# Side-chain replacements in an antibody Fv designed against a gp53-like tail fiber protein

The target is a putative tail fiber protein from Enterobacteriaceae that contains a gp53-like C-terminal domain, and the sequence used may represent a single domain. The site combines strands and loops, presenting many polar side chains alongside several prolines.

Target sequence: MTGVFDSNGYLKIPAIIGGVKKTLIIQWGQGNNTPSATSQTSYPIPFPEKVFQVIPIGFQVAGNQQSFVTLNSTTPLDKFTWNGFFVPGGTAPSLSSQAGQVSCRYIVIGW

Starting Fv: VH: QVQLVQSGAEVKKPGASVKVSCKAFGYTSENDEVHWVRQAPGQGLEWVGWIRPSNGVTNYAQKFQGRVTMTRDTSISTAYMELSRLRSDDTAVYYCARPKFEGDLLEIWGQGTMVTVSS VL: DIQMTQSPSSVSASVGDRVTIACRASESIENFLNWYQQRPGKAPQLLIYAASNLQSGVPSRFSGSGSGTDFTLTINSLQPEDFATYYCQQDYGVRYTFGGGTKLEIK

Here is the predicted structure of the unmutated complex.
């Protein structure tokens, strides 16, 4: 078996690249913001070699409020950092410092 | 308010094993890693590894590979660290530590468990 | 693994002094650097995370700076409760490592 299919999960895809066996890993999950300006979210498992891309999206279910996220560091093999912003209806975005106000859902690809 | 309470001090002979427990009280996330850090008398801090309670994934310092096993029992909010083939230089205080909630910082520390290995 | 080197290993200072403690990583750790205070007989306590952010409840006389490989903890106007051992720690890598510690003693 090559993965865990859950809300925080991953899939390992074996490949042969240039005659060498390599494993592509796709992971997904969710993290919530912390009171600090920068939030951190750990992947379900560490990548062995490199993170190619982190594809984040902000998630909020409050009525006329929107949220979005920006990436900070995506270099570590087991986590990434991000900032969460919320947008009250008709106003400028504000950086969230209230824990759990902004969720980051993500897909990450690497090996 | 989260609090970590560890099992009591242990005295062991070389070659034996020891298993230290760390029970969490308060509201915690099973997705947060529980870390183990040791400190030999008069020495600095040394990271041993972590376990993520939600899925049992572990990560150990290279020095402890093959001698340490971390486990958990989520029904009682308890993490365990077992160190085998003990030697005298394993004598140390063993701490558990974790984030307050959904983070990677070592914010909450247990009281420490003294493990003494002597012949 | 990423090695963390602290200097000095000990420092003597008086109440009111300004003290600077250095930490160097063997490779870039960006800003993934934390500082801890440990008083004798006690568990460590987080002071600073992500190189420069004060943990809740930490006095403003503590500050951290640096990025990449070179980091500094500064204590302005030392107080009697600040005499302790200080550790840096990186959480950039999958495996965490601590510096060797800096013992701050009263002169």
């Amino acid at each position: 078996m090559t993965g865990v299919f859950d809300s925080n999960g991953y899939l390992k895809i074996p490949a042969i690249i240039g005659g060498v066996k390599k494993t592509l890993i796709i992971q997904w999950g969710q993290g919530n913001n912390t009171p600090s300006a920068t939030s951190q979210t750990s992947y379900p498992i560490p990548f062995p070699e490199k993170v190619f891309q982190v594809i984040p999206i902000g998630f909020q279910v409050a009525g006329n409020q929107q949220s979005f996220v920006t990436l900070n560091s995506t270099t570590p093999l087991d986590k990434f950092t991000w900032n969460g912003f919320f947008v009250p209806g008709g106003t400028a975005p504000s950086l969230s410092s209230q824990a759990g106000q902004v969720s980051c859902r993500y897909i990450v690809i690497g090996w | 308010q989260v609090q970590l309470v560890q099992s009591g001090a242990e005295v062991k002979k070389p070659g034996a094993s020891v298993k230290v427990s760390c029970k969490a009280f308060g509201y915690t996330s099973e997705n947060d890693e529980v870390h183990w850090v040791r400190q030999a008398p008069g020495q600095g801090l040394e990271w041993v590894g972590w376990i993520r309670p939600s899925n049992g994934v572990t990560n150990y310092a290279q020095k402890f590979q093959g001698r340490v096993t971390m486990t958990r029992d989520t029904s009682i909010s308890t993490a365990y660290m077992e160190l085998s083939r003990l030697r005298s230089d394993d004598t140390a205080v063993y701490y558990c530590a974790r984030p307050k909630f959904e983070g990677d910082l070592l914010e909450i520390w247990g009281q420490g468990t003294m493990v003494t290995v002597s012949s | 693994d990423i090695q963390m080197t602290q200097s000095p290993s000990s420092v003597s200072a008086s109440v009111g002094d300004r003290v600077t403690i250095a930490c160097r990583a063997s490779e870039s750790i960006e800003n993934f650097l934390n500082w801890y205070q440990q008083r004798p007989g006690k568990a460590p306590q987080l002071l600073i995370y992500a190189a420069s952010n004060l943990q809740s409840g930490v006095p403003s006389r503590f500050s951290g700076s640096g990025s990449g490989t070179d980091f500094t903890l500064t204590i302005n106007s030392l107080q009697p409760e600040d005499f302790a051992t200080y550790y840096c720690q990186q959480d950039y890598g999958v495996r965490y490592t601590f510096g060797g510690g800096t013992k701050l003693e009263i002169k």

All structures and outcomes reflect how a structure prediction model sees the interface, and none is a laboratory measurement. The prefixes H: and L: mark heavy- and light-chain residues, while target residues have no prefix. Numbering is sequential along each chain. Each variant is made from and compared with the running best, initially the starting Fv.

## CDR-H2, CDR-H3 and CDR-L1

H:R52K/H:F101Y is expected to be a much stronger binder and becomes the running best. In CDR-H2, lysine keeps the arginine's hydrogen bonds to the backbone of Y43 and P44 and also rests against P44. In CDR-H3, tyrosine lies against T34, P35 and A99, whereas phenylalanine has no consistent partner. Further contacts form between H:W50 and P46, H:V57 and I45, and H:E102 and G31. This variant alone cannot apportion the gain between the replacements.

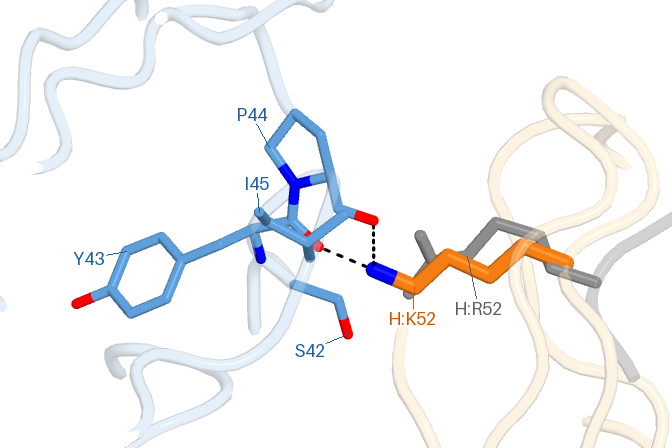
H:R52K is shown with the old side chain in gray, the new one in orange and target residues S42, Y43, P44 and I45 in blue. Here and below, any dashes link polar atoms that lie close in one sampled model; the text goes by what most predictions agree on, which may be fewer bonds.

L:E30D is predicted to destabilize the complex greatly. The CDR-L1 glutamate hydrogen-bonds to S73 and T75, which aspartate only grazes. Because the charge is unchanged, the likely cause is the reach lost with one methylene group.

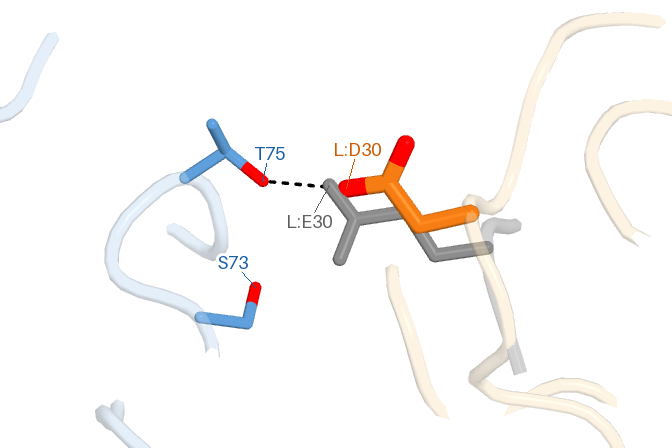
L:E30D is shown with target residues S73 and T75.

With H:K52L, the modelled interface deteriorates sharply. Lysine donates hydrogen bonds to the backbone of Y43 and P44, which a leucine side chain cannot do. That loss is a plausible cause, but the variant's pose is too uncertain for its contacts to be described.

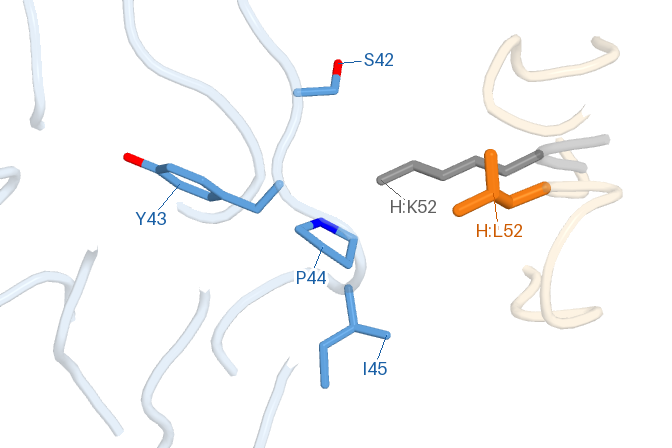
H:K52L is shown with target residues S42, Y43, P44 and I45.

## CDR-L3 and CDR-H1

L:G93Y is expected to reduce affinity. The CDR-L3 glycine lightly touches D78 and K79, while tyrosine finds no lasting contact, although framework residue L:Y49 gains a hydrogen bond to S36. The loop may need glycine's small size or backbone freedom here.

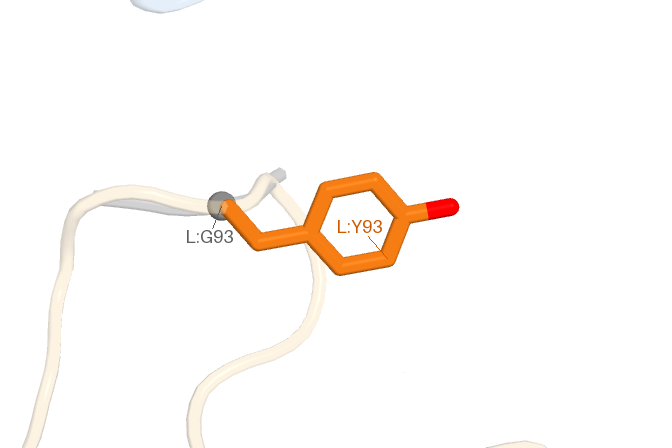
L:G93Y is shown with no target residue near enough to draw.

H:N31H leaves predicted affinity essentially unchanged, so asparagine stays. Both side chains merely brush N8 from CDR-H1, and the imidazole ring appears to add nothing useful.

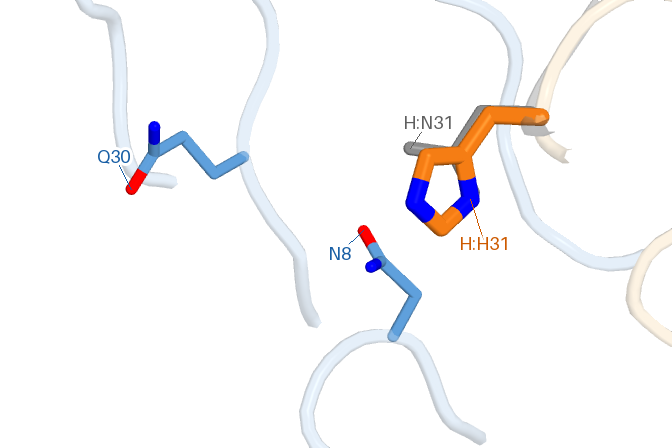
H:N31H is shown with target residues N8 and Q30.

## CDR-H3 beside Q40

H:D104G is predicted to stabilize the complex and is carried forward. The aspartate hydrogen-bonds to Q40 and forms a salt bridge with K79, but it also sits near the negatively charged D78. Glycine retains only a light touch on Q40, while the backbones of L:Y92 and L:G93 gain hydrogen bonds to K79. Relief of repulsion, together with these partners for K79, probably outweighs the lost side-chain interactions.

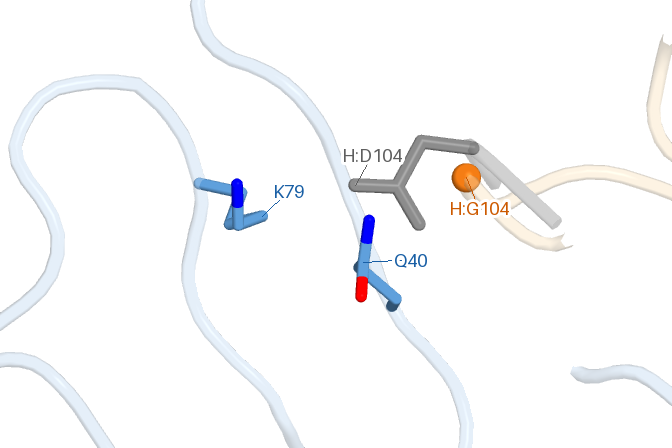
H:D104G is shown with target residues Q40 and K79.

The neighboring replacement H:G103E is expected to give a much weaker binder. Glycine scarcely contacts Q40, whereas the glutamate bonds to Q40 through its backbone and to the S42 backbone through its side chain. Around it, H:E102 gains hydrogen bonds but leaves G31, and H:Y101 no longer rests on T34. The added bulk and charge may rearrange the loop unfavorably, although the contacts do not clearly explain so large a decline.

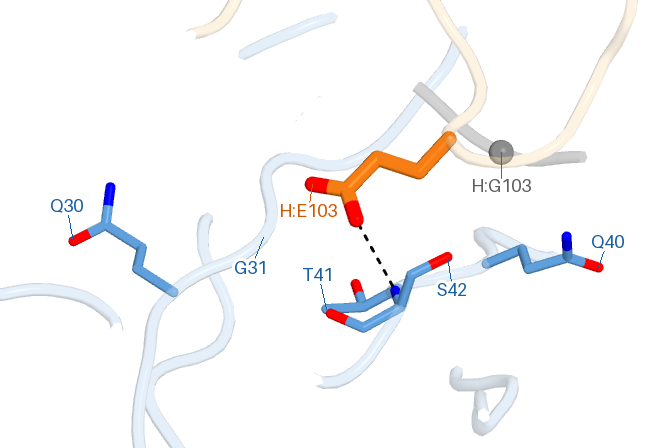
H:G103E is shown with target residues Q30, G31, Q40, T41 and S42.

## The surface around P76, D78 and K79

L:F32I is expected to reduce affinity substantially. The CDR-L1 phenylalanine covers S73, P76, K79 and T81, but isoleucine only skims S73 and P76. New polar links from L:D91 and L:Y96 to K79 apparently fail to compensate, and H:E102 loses close contact with G31 and N32. A broad, flat ring seems to fit this patch better than a branched aliphatic group.

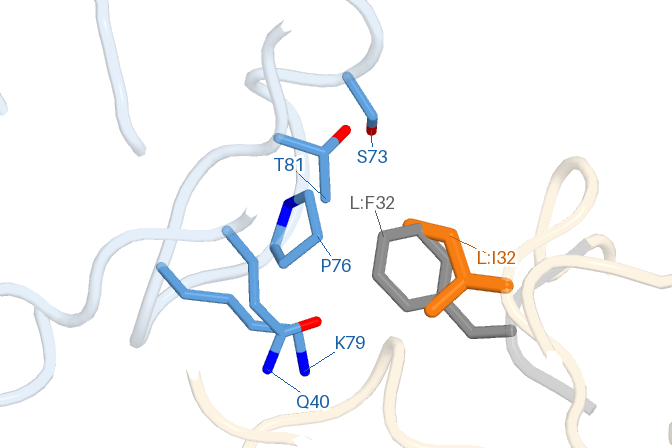
L:F32I is shown with target residues Q40, S73, P76, K79 and T81.

The modelled interface deteriorates with H:V57A/L:Y92E. In CDR-H2, valine's marginal contact with P44, I45 and P46 shrinks to P44 alone. In CDR-L3, glutamate still meets P76 but lacks the tyrosine's contact with T75, and the backbone hydrogen bonds from both this position and L:G93 to K79 disappear. The light-chain losses look larger, but neither replacement is tested alone.

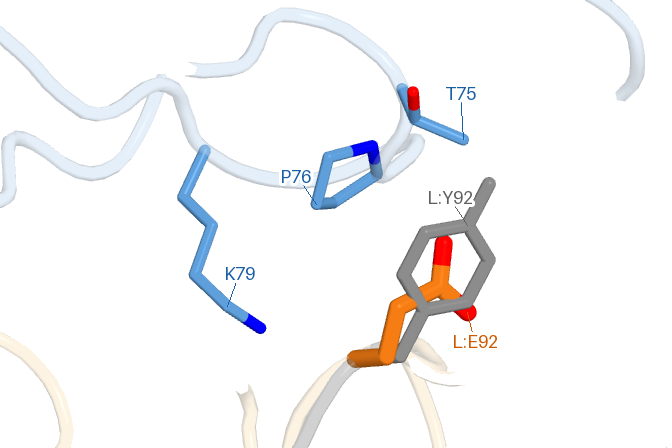
L:Y92E is shown with target residues T75, P76 and K79.

H:E33K is expected to enhance affinity and joins the running best. Reversing this CDR-H1 charge turns a like-charge approach to D78 into a salt bridge. H:N31 also gains hydrogen bonds to the Q30 backbone and to S42, and H:K52 bonds to S42, although H:E102 loses contact with G31. As with H:D104G, the benefit plausibly comes in part from removing a carboxylate near D78.

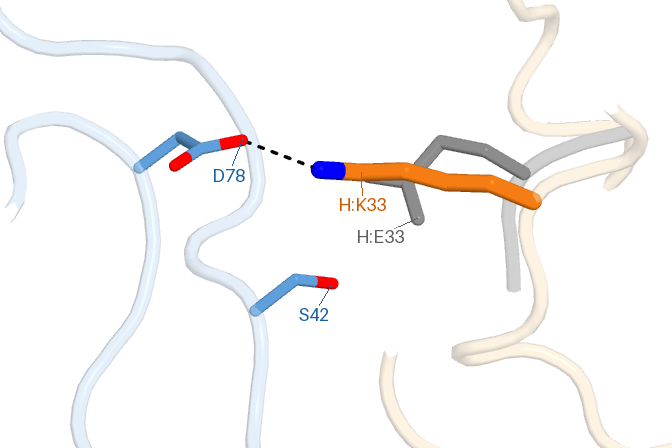
H:E33K is shown with target residues S42 and D78.

L:V94E is predicted to destabilize the complex. Valine and glutamate both sit against P46 and D78, but the variant loses the H:N31 hydrogen bonds to Q30 and S42. A carboxylate probably suits this CDR-L3 position poorly, since its neighbors are a nonpolar ring and another acid.

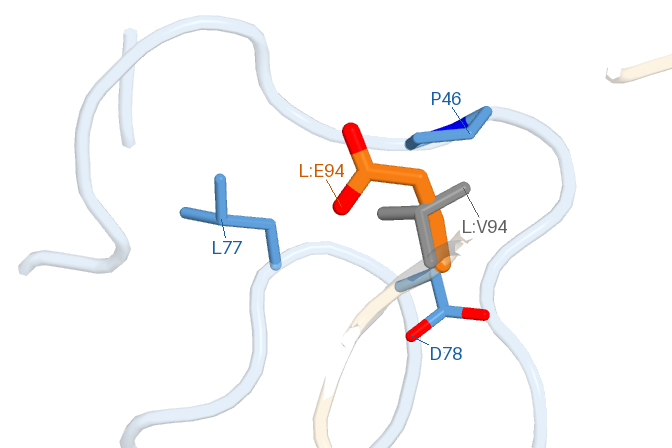
L:V94E is shown with target residues P46, L77 and D78.

With L:E30Q, the modelled interface neither improves nor deteriorates appreciably, and glutamate is retained. Glutamine makes the same hydrogen bonds to S73 and T75. Taken with L:E30D, this suggests that length matters more here than charge.

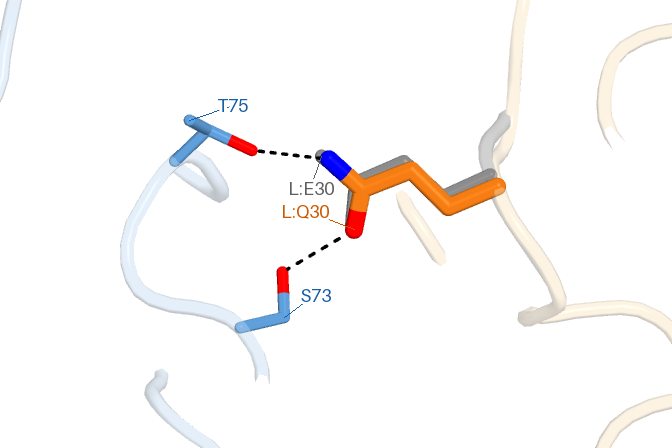
L:E30Q is shown with target residues S73 and T75.

## The T34–A37 loop and the edge near N8

L:N53M is expected to bind about as strongly as the running best and is not kept. In CDR-L2, methionine settles against A37, which asparagine only grazes, but L:Y49 loses its own contact with A37. One interaction seems simply to replace the other.

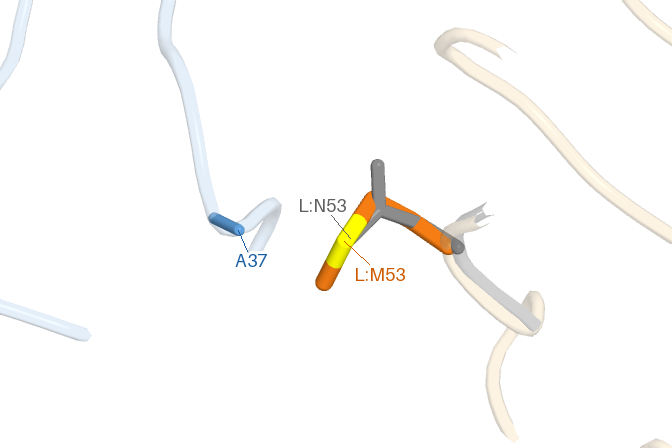
L:N53M is shown with target residue A37.

H:E30T/H:L105P is expected to be a weaker binder. The faint contacts of H:E30 with N8 and H:L105 with S36 vanish. H:Y101 and H:E102 gain contacts around Q40 and T41, while H:N31 loses its bonds to Q30 and S42, and H:K52 its bond to S42. Proline could reshape CDR-H3 or threonine could shift CDR-H1, but their effects cannot be separated.

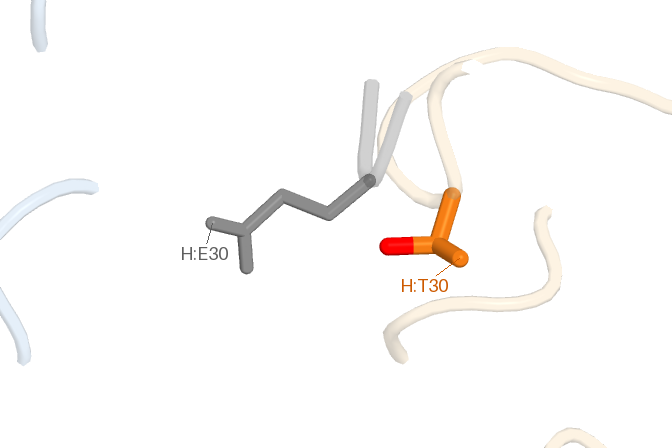
H:E30T is shown with the old binder superposed on the new pose and no target residue near enough to draw.

The reversion H:Y101F has little effect on predicted affinity, and tyrosine stays. Either ring lies against T34, P35 and A99, so the hydroxyl appears dispensable. This points to H:R52K as the main source of the first variant's gain, although the background has since changed.

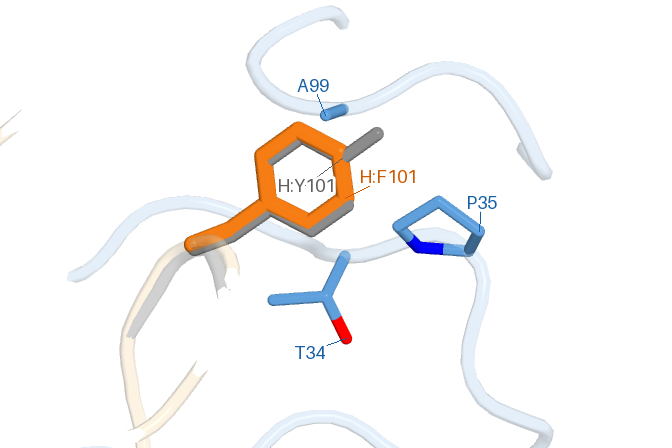
H:Y101F is shown with target residues T34, P35 and A99.

## The complete interface

The overall best design carries H:E33K/H:R52K/H:F101Y/H:D104G with an unchanged light chain. It is expected to be a much stronger binder than the starting Fv, and its interface is predicted with confidence.

Final Fv: VH: QVQLVQSGAEVKKPGASVKVSCKAFGYTSENDKVHWVRQAPGQGLEWVGWIKPSNGVTNYAQKFQGRVTMTRDTSISTAYMELSRLRSDDTAVYYCARPKYEGGLLEIWGQGTMVTVSS VL: DIQMTQSPSSVSASVGDRVTIACRASESIENFLNWYQQRPGKAPQLLIYAASNLQSGVPSRFSGSGSGTDFTLTINSLQPEDFATYYCQQDYGVRYTFGGGTKLEIK

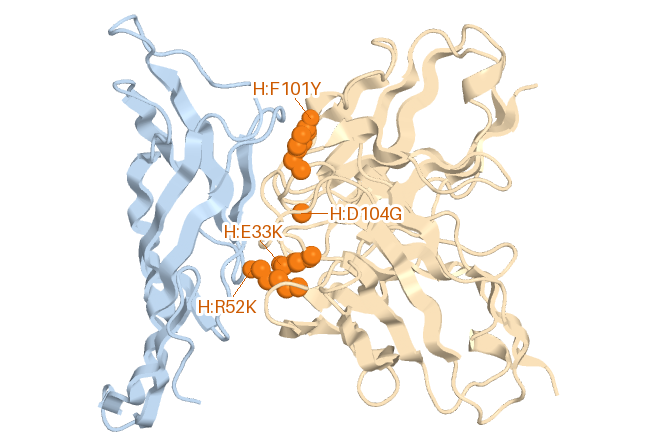
The final complex is shown with the target in pale blue, the binder in pale orange and side chains that differ from the start as orange spheres.

On the heavy chain, the predictions favor lysines at H:33, opposite D78, and at H:52, donating hydrogen bonds to S42 and the Y43 backbone. Either tyrosine or phenylalanine serves at H:101, while glycine is preferred to the acids tried at H:103 and H:104. H:N31, H:N55 and H:E102 add hydrogen bonds, and H:W50 rests against P46.

On the light chain, they favor an aromatic ring at L:32, glutamate or glutamine at L:30 to reach S73 and T75, and a CDR-L3 whose backbone engages K79, with L:G93, L:V94 and probably L:Y92 preserved. They disfavor acidic side chains near D78, bulk at L:93 or H:103, a shortened side chain at L:30, and aliphatic substitutes for H:K52 or L:F32.